The starting design was a 121-residue nanobody (VHH) set against a mostly helical surface of small ribosomal subunit protein bS20 from Alphaproteobacteria. Every structure and binding effect described here was predicted by computation, not measured.

Target sequence: MANIASAKKRIRSSNKRTAINKNRISAMRTYVKNVEEAISKGKKKEAVEALRLSESHMMVSASKGKANKKAMSRKVSRLNKRIKEIKN

Starting nanobody: QVQLQESGGGLVQAGGSLRLSCAASGRTSSIKSMGWYRQAPGKERELVATISKSGFAMYADSVRGRFTIARDNAKNTVYLQMNSLNPEDTAVYYCNALVYDPRRGQYELYWGQGTQVTVSS

This is the structural model for those sequences.
């Protein structure tokens, strides 16, 4: 009985962490999509503001892992380069 | 430390409108952005809208054109105006705040306790 209860507790904790990670991934997709849409419409000022806000939220997620931090930094750098190429 | 209190949820018929409020208290000067997430039964919590301190807003595709987020910096309050509601908008709506902690050099998220929105057909 004690071993079964301990296993159930561990399963619930793992499920909670997985749900939190899915929420962060979904939000990051929304942030990136908003930046990409502003870029495709040529709205440089909006793209800059969208990237600035998105980067702040990505920093929360990146604090959990070094690999995620590098991947997010690369994505931010690529988006920023595209923003700079917008004429205005 | 930041505390968030949501209000304005309730029952509304499809096509109707509701306005949610979220008041922040505590160390509110460190808030960089505030926003709304929602969680329907059996689904993951998803981003609805977020607004920066400067007033720049971003929206999920599912709510763009129907929902408007606004911020009153003097009251440290954000509002979510929800128009043209449909049953798929039924969820618990959570306010959040993104806060920068200069002592740790890190961003942190704070969450409210949630307010129920129910849209009947």
């Amino acid at each position: 009985m004690a071993n079964i209860a301990s296993a159930k507790k561990r399963i619930r904790s793992s499920n909670k962490r997985t749900a939190i990670n899915k929420n962060r991934i979904s939000a990051m997709r929304t942030y990136v999509k908003n930046v990409e849409e502003a870029i495709s419409k040529g709205k440089k000022k909006e793209a800059v503001e969208a990237l600035r806000l998105s980067e702040s939220h990505m920093m929360v997620s990146a604090s959990k892992g070094k690999a995620n931090k590098k991947a997010m930094s690369r994505k931010v750098s690529r988006l920023n380069k595209r923003i700079k190429e917008i004429k205005n | 430390q930041v505390q968030l209190q949501e209000s304005g949820g309730g029952l509304v018929q499809a096509g109707g409108s509701l306005r949610l409020s979220c008041a922040a208290s505590g160390r509110t000067s460190s808030i960089k952005s505030m926003g709304w997430y929602r969680q329907a039964p059996g689904k993951e919590r998803e981003l609805v809208a977020t607004i920066s301190k400067s007033g720049f807003a971003m929206y999920a595709d599912s709510v763009r054109g129907r929902f408007t987020i606004a911020r009153d910096n003097a009251k440290n309050t954000v509002y979510l105006q929800m128009n043209s509601l449909n049953p798929e908008d039924t969820a618990v709506y959570y306010c959040n705040a993104l806060v920068y902690d200069p002592r740790r050099g890190q961003y942190e998220l704070y969450w409210g306790q949630g307010t129920q929105v129910t849209v009947s057909s």

Numbering runs sequentially along each chain and follows no antibody scheme. In the nanobody's CDR2, F56 lay against target E46, E49 and A50, M58 against target Y31, N34, A50 and L53, and Y59 made a backbone hydrogen bond to target N34. S33 of CDR1 hydrogen-bonded to target H57, while L98, Y107 and L109 of CDR3 covered target S56, H57, M59 and V60. The framework also took part: L47 rested on target A27, T30 and Y31, and D61 and R64 formed salt bridges with target K33 and E37, respectively.

## Mutant 1: F56L, Y59W

With F56L and Y59W, both in CDR2, predicted affinity rose above that of the start. The smaller leucine touched the same target residues as phenylalanine (E46, E49 and A50), and tryptophan kept the backbone hydrogen bond to target N34. Nearby, binder S52 and S54 gained hydrogen bonds to target E49, while framework Y37, E44 and R45 lost their contacts with target A27, K22 and N23.

Hydroxyls are good partners for a carboxylate, and less bulk at position 56 may have let the serines approach, although neither mutation was tested alone. Both were carried forward.

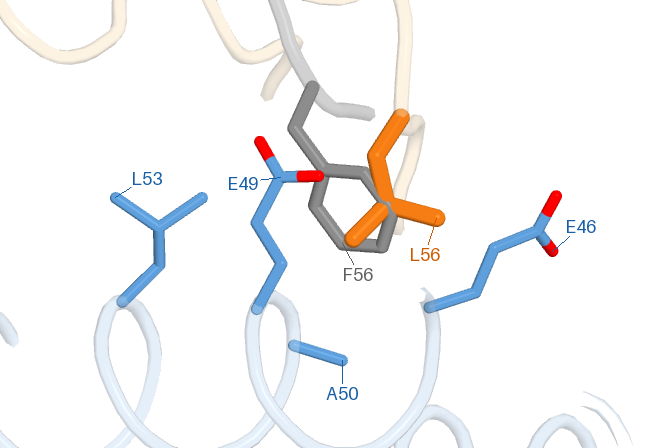
F56L beside target E46, E49, A50 and L53, with the old side chain in gray, the new one in orange and target residues in blue. These views use one predicted model apiece and draw its polar contacts as dashes; the description keeps to bonds found in a majority of the models.

## Mutant 2: L56F, M58Q, L98Y

Combining L56F and M58Q in CDR2 with L98Y in CDR3 gave a mutant that ranked far lower than mutant 1. The replaced side chains had touched target E46, E49 and A50 (from L56), N34 (from M58) and H57 (from L98). The mutant could not be placed reliably, so crowding by the new rings is only a guess, especially as the start had accommodated F56.

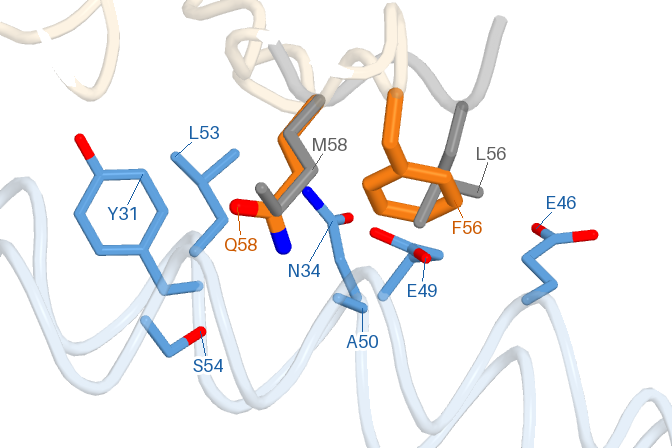
M58Q and L56F near target Y31, N34, E46, E49 and A50.

## Mutant 3: N96Q, L98Q

The CDR3 mutations N96Q and L98Q made the modelled interface deteriorate relative to mutant 1. Binder N96 had lacked a steady partner, whereas Q96 hydrogen-bonded to target H57. Q98 exchanged leucine's packing against that histidine for a hydrogen bond to target S56. Binder M58 gained contact with target Y31, but binder S33 lost its bond to target H57. The new polar contacts probably did not repay the lost interactions and the cost of stripping water from the amides.

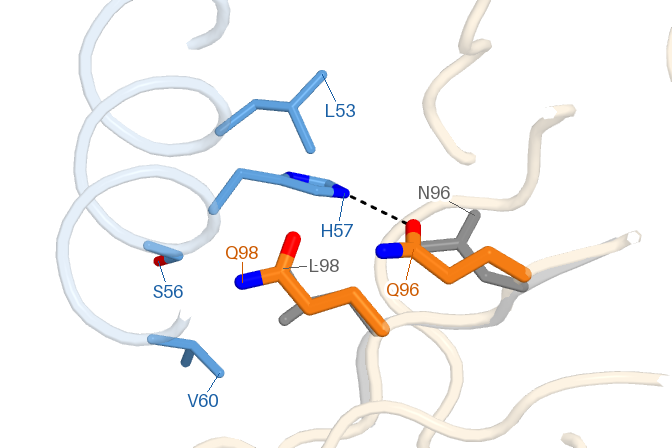
L98Q and N96Q with target L53, S56, H57 and V60.

## Mutant 4: L56F, L98R

Predicted affinity fell sharply when L56F and L98R were introduced into mutant 1. The leucines had rested on the target's E46, E49 and A50 patch and on its H57, and no dependable arrangement emerged without them. A charged arginine may be a poor substitute in a packing role, but its effect cannot be separated from that of the phenylalanine.

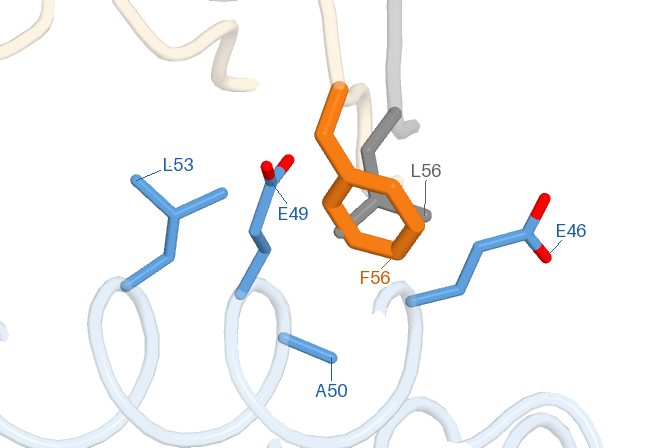
L56F facing target E46, E49, A50 and L53.

## Mutant 5: S52M, M58S, L98N

S52M, M58S and L98N together ranked far below mutant 1. Methionine has no hydroxyl to continue binder S52's hydrogen bond to target E49, and the other mutations put small polar groups where nonpolar side chains had met target N34 and H57. Any of these could have mattered, but the complex was too uncertain to show new contacts.

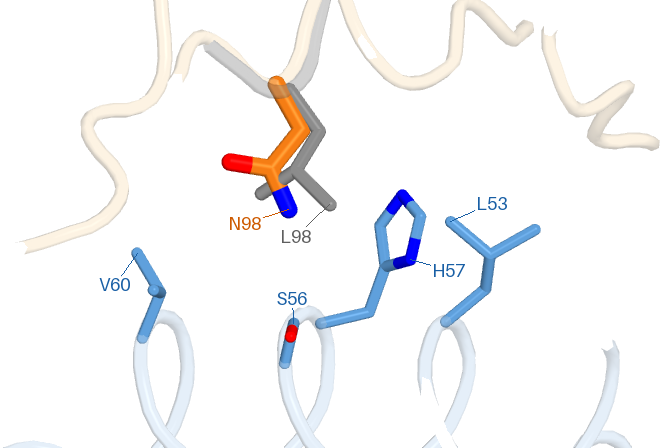
L98N overlaid on the earlier pose, with target L53, S56, H57 and V60.

## Mutant 6: T50D, Y100W

Adding T50D in CDR2 and Y100W in CDR3 to mutant 1 improved the modelled interface. Threonine had only grazed target H57, while aspartate hydrogen-bonded to both target Y31 and H57 and lay against the tyrosine. Binder Y37 gave up its own hydrogen bond to that tyrosine, but binder E44 gained a salt bridge with target K22 and binder L47 gained contact with target A27.

A carboxylate can accept hydrogen bonds from both tyrosine and histidine, which offers a plausible explanation. Position 100 had no steady target contact before or after, though an indirect contribution remains possible. This became the best design so far, with both mutations kept.

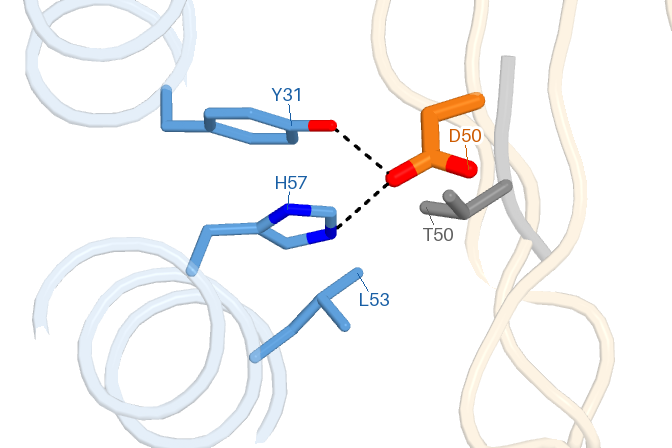
T50D among target Y31, L53 and H57.

## Mutant 7: K53R, P102S, R104P

K53R in CDR2, with P102S and R104P in CDR3, left predicted affinity essentially unchanged. None of these positions consistently touched the target with either side chain, which fits the result. Mutant 6 remained the best design so far.

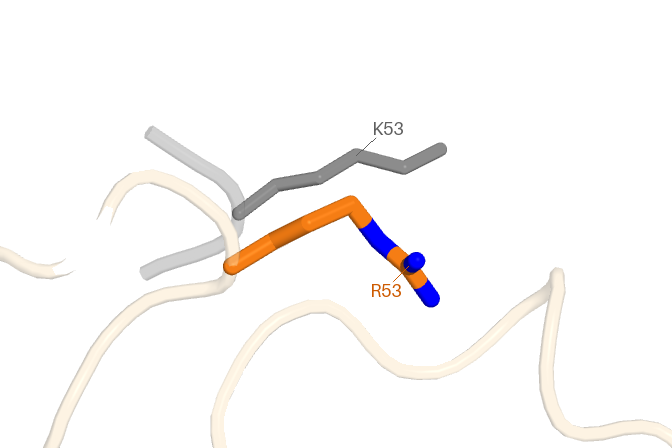
K53R, with no target residue near enough to be drawn.

## Mutant 8: W59Q, Y107R

The pair W59Q and Y107R ranked lower than mutant 6. Binder Q59 lost the backbone hydrogen bond to target N34 and merely brushed target T30 and N34. Binder R107 preserved tyrosine's hydrogen bond to target S56 and its packing against target S56 and V60, but no longer reached target M59. The aromatic at 59 may have helped position the backbone, and the one at 107 may have offered a better surface for the methionine.

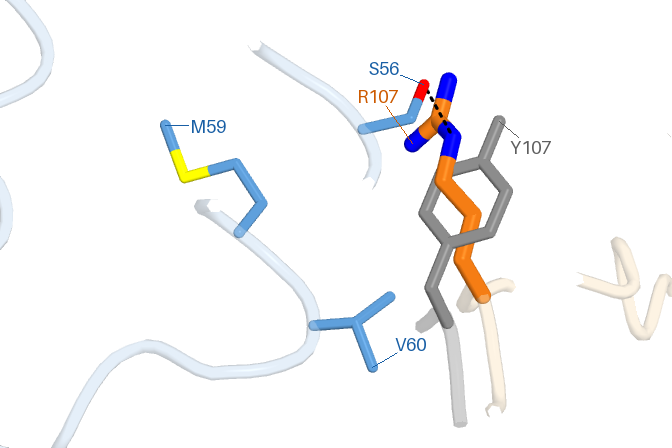
Y107R alongside target S56, M59 and V60.

## Mutant 9: S33L, P102S, R104P

When S33L in CDR1 was combined with P102S and R104P, predicted affinity rose over mutant 6. Leucine kept serine's contact with target L53 but could not hydrogen-bond to target H57. The nanobody shifted, and its framework Y37 now bonded to and lay against that histidine, also touching target I25. Lost in the move were binder D50's bond to target H57, binder E44's salt bridge with target K22 and binder M58's contact with target L53.

Positions 102 and 104 still had no steady target contact, and the same mutations had made no evident difference alongside K53R. That points, by inference, to S33L, perhaps because leucine is a better nonpolar partner for target L53. All three were carried forward in the new best design so far.

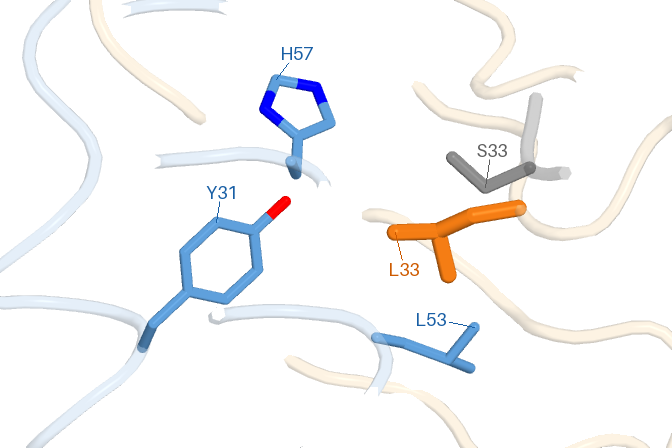
S33L near target Y31, L53 and H57.

## Mutant 10: T28I, L56I, Q106T

T28I, L56I and Q106T sent predicted affinity far below that of mutant 9, leaving no trustworthy placement. Binder T28 in CDR1 and Q106 in CDR3 had lacked steady partners, so suspicion falls on position 56. Isoleucine branches closer to the backbone than leucine and may have fitted target E46, E49 and A50 less well, though it was not tested alone.

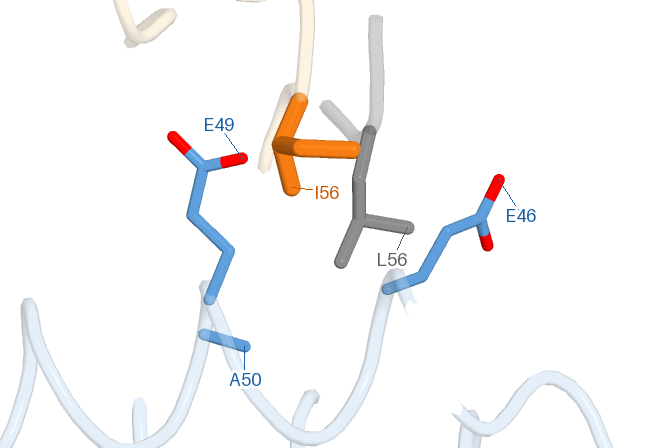
L56I next to target E46, E49 and A50.

## Mutant 11: L56H, Y107N

The mutant carrying L56H and Y107N ranked much lower than mutant 9. A polar ring replaced the leucine lying on target E46, E49 and A50, and a short amide replaced the tyrosine on target S56. Poorer nonpolar packing is a reasonable inference, but the nanobody's position was too doubtful to confirm it.

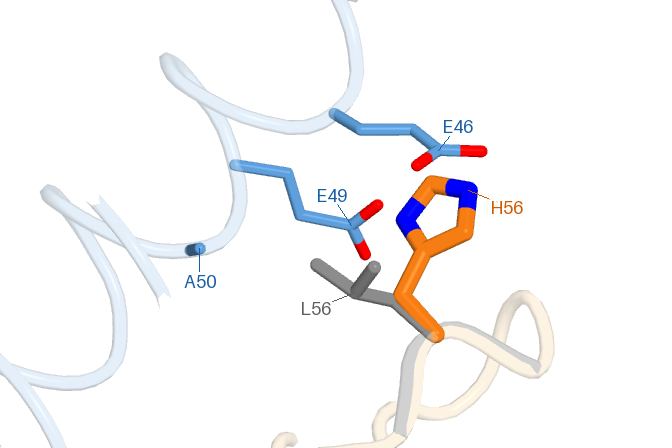
L56H superimposed on the earlier pose, by target E46, E49 and A50.

## Mutant 12: L56N, A57T

With the adjacent CDR2 mutations L56N and A57T, predicted affinity fell steeply from mutant 9, and no clear binding mode was found. Asparagine resembles leucine in shape but is polar, so it may have been unsuited to target A50 and the carbon stems of target E46 and E49. Binder A57 had only skimmed target N34, yet a bulkier threonine could also have disturbed the loop.

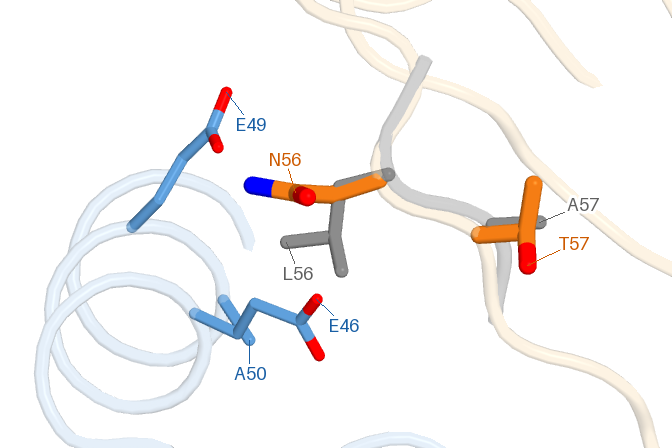
L56N and A57T laid onto the earlier pose, with target E46, E49 and A50.

## Mutant 13: S54T, L56V, Y107D

The modelled interface deteriorated greatly when mutant 9 received S54T, L56V and Y107D. Binder T54 kept the hydrogen bond to target E49 and added packing there, but the shorter V56 touched only that glutamate, losing target E46 and A50. Binder D107 hydrogen-bonded to target S56 in place of tyrosine's packing, and framework R45 lost its backbone pairing with target R24. As in mutant 3, a new hydrogen bond apparently could not make up for the contacts surrendered.

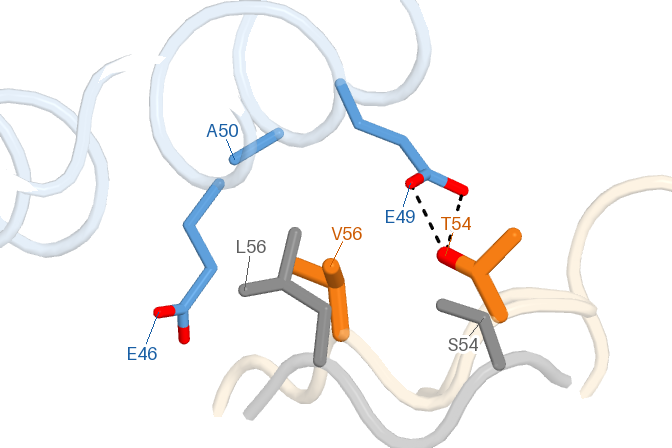
L56V and S54T beside target E46, E49 and A50.

## Mutant 14: L98I, Y107H

L98I and Y107H in CDR3 ranked far lower than mutant 9. Binder L98 had lain against target S56 and H57, with Y107 also on that serine. Altered branching and a smaller, more polar ring might have spoiled this fit, but there was no reliable complex from which to read an explanation.

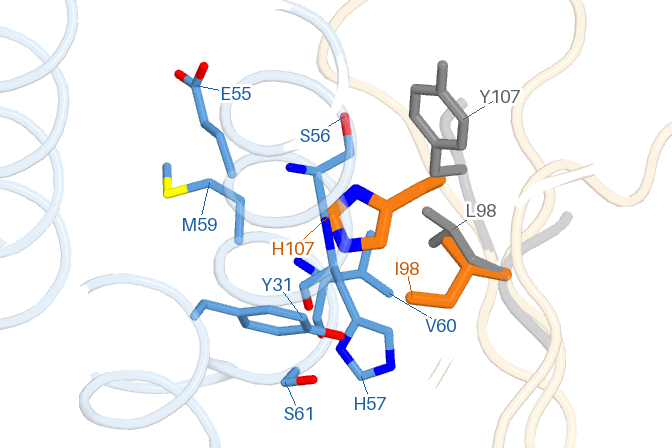
Y107H and L98I overlaid on the earlier pose, near target S56, H57, M59 and V60.

## Mutant 15: D50T, W59Y

Reverting to starting residues with D50T and W59Y caused a large fall in predicted affinity from mutant 9, and the placement became uncertain. Binder D50 had hydrogen-bonded to target Y31, and W59 had made the backbone bond to target N34. Since the start had accommodated both T50 and Y59, their cost may depend on the other mutations acquired since.

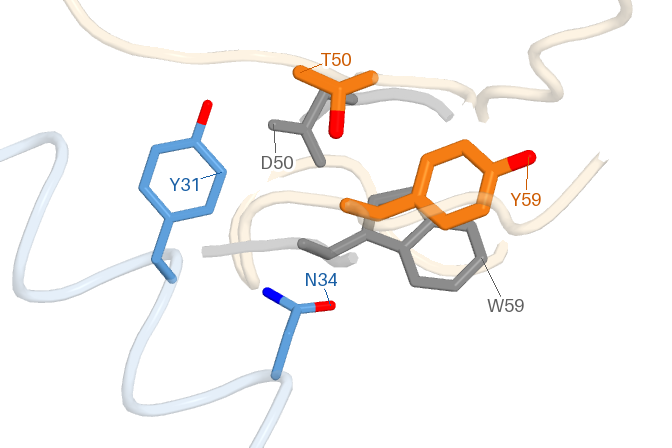
W59Y and D50T with target Y31 and N34.

## Mutant 16: D50Y, W59F, E108R

D50Y and W59F, joined by E108R in CDR3, ranked far beneath mutant 9. A bulky ring replaced the carboxylate facing target Y31, the aromatic near target N34 shrank, and a residue only just reaching target V60 reversed its charge. Crowding at position 50 is conceivable, but no convincing arrangement was available to check.

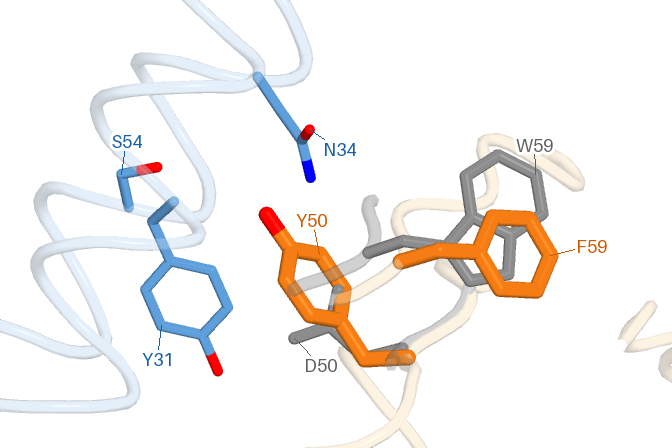
D50Y and W59F near target Y31, N34 and S54.

## Mutant 17: D50E, L98N, L109Y

With D50E, L98N and L109Y, the modelled interface deteriorated severely compared with mutant 9. Binder E50 retained the bond and packing with target Y31. N98 traded packing against target S56 and H57 for a hydrogen bond to the serine. Binder L109 had covered target H57, V60 and S61, whereas Y109 left S61 and both touched and hydrogen-bonded to target R24 and H57.

The nanobody moved, bringing its M58 onto target T30 and its Y107 onto target M59, while its Y37 lost contact with target I25 and A27 and its bond to target H57. The losses at binder positions 37 and 98 plausibly outweighed the gains.

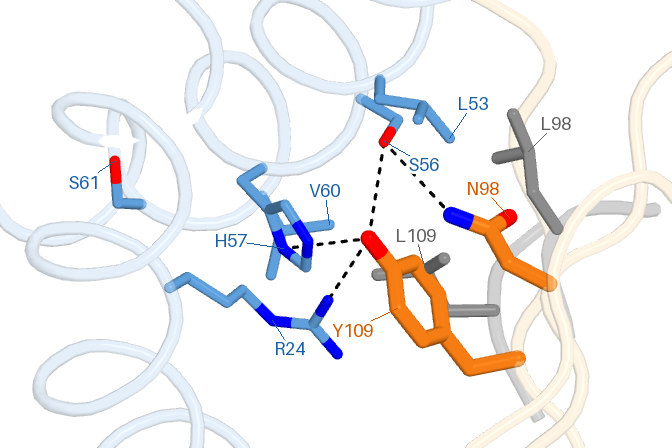
L109Y and L98N among target R24, S56, H57, V60 and S61.

## What this target wants from a binder

Mutant 9 was the best design overall and ranked far higher than the start. It carried S33L, T50D, F56L, Y59W, Y100W, P102S and R104P.

Final nanobody: QVQLQESGGGLVQAGGSLRLSCAASGRTSSIKLMGWYRQAPGKERELVADISKSGLAMWADSVRGRFTIARDNAKNTVYLQMNSLNPEDTAVYYCNALVWDSRPGQYELYWGQGTQVTVSS

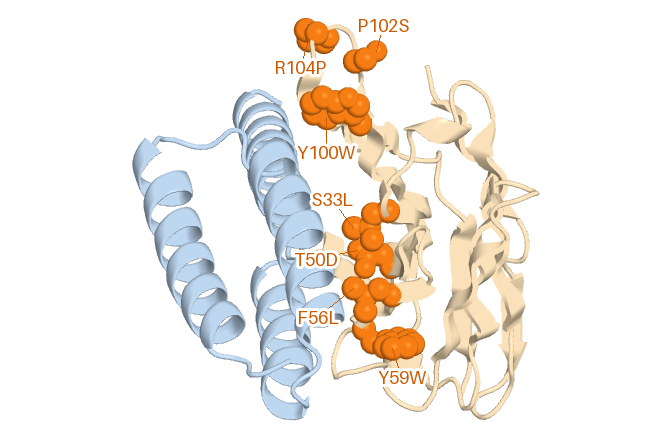
The final complex, with the target in pale blue, the binder in pale orange and side chains that differ from the start as orange spheres.

In CDR2, the predictions favored leucine at 56 against target E46, E49 and A50, with small hydroxyl side chains at 52 and 54 bonding to target E49. They also favored aspartate at 50 facing target Y31, and methionine at 58 and tryptophan at 59 around target N34. Further along the target, the preferred partners were largely nonpolar: binder L33 on target L53, and binder L98, Y107 and L109 across target S56, H57, V60 and S61, with binder N96 hydrogen-bonding to the histidine.

The framework carried much of the confidently predicted final interface, although it was never mutated. Its aromatic Y37 engaged target I25, A27 and H57, and its W111 also met target I25. Binder R45 and L47 paired backbone to backbone with the target loop at R24 and S26, while binder D61 and R64 complemented the charges of target K33 and E37.

The predictions disfavored every mutant that replaced binder L56, L98, Y107, D50 or W59, even conservatively, though these mutations always came in combinations and individual blame is uncertain. Changes confined to binder positions 53, 102 and 104 made little difference. Above all, the predictions favored keeping well-fitted nonpolar packing over trading it for extra hydrogen bonds.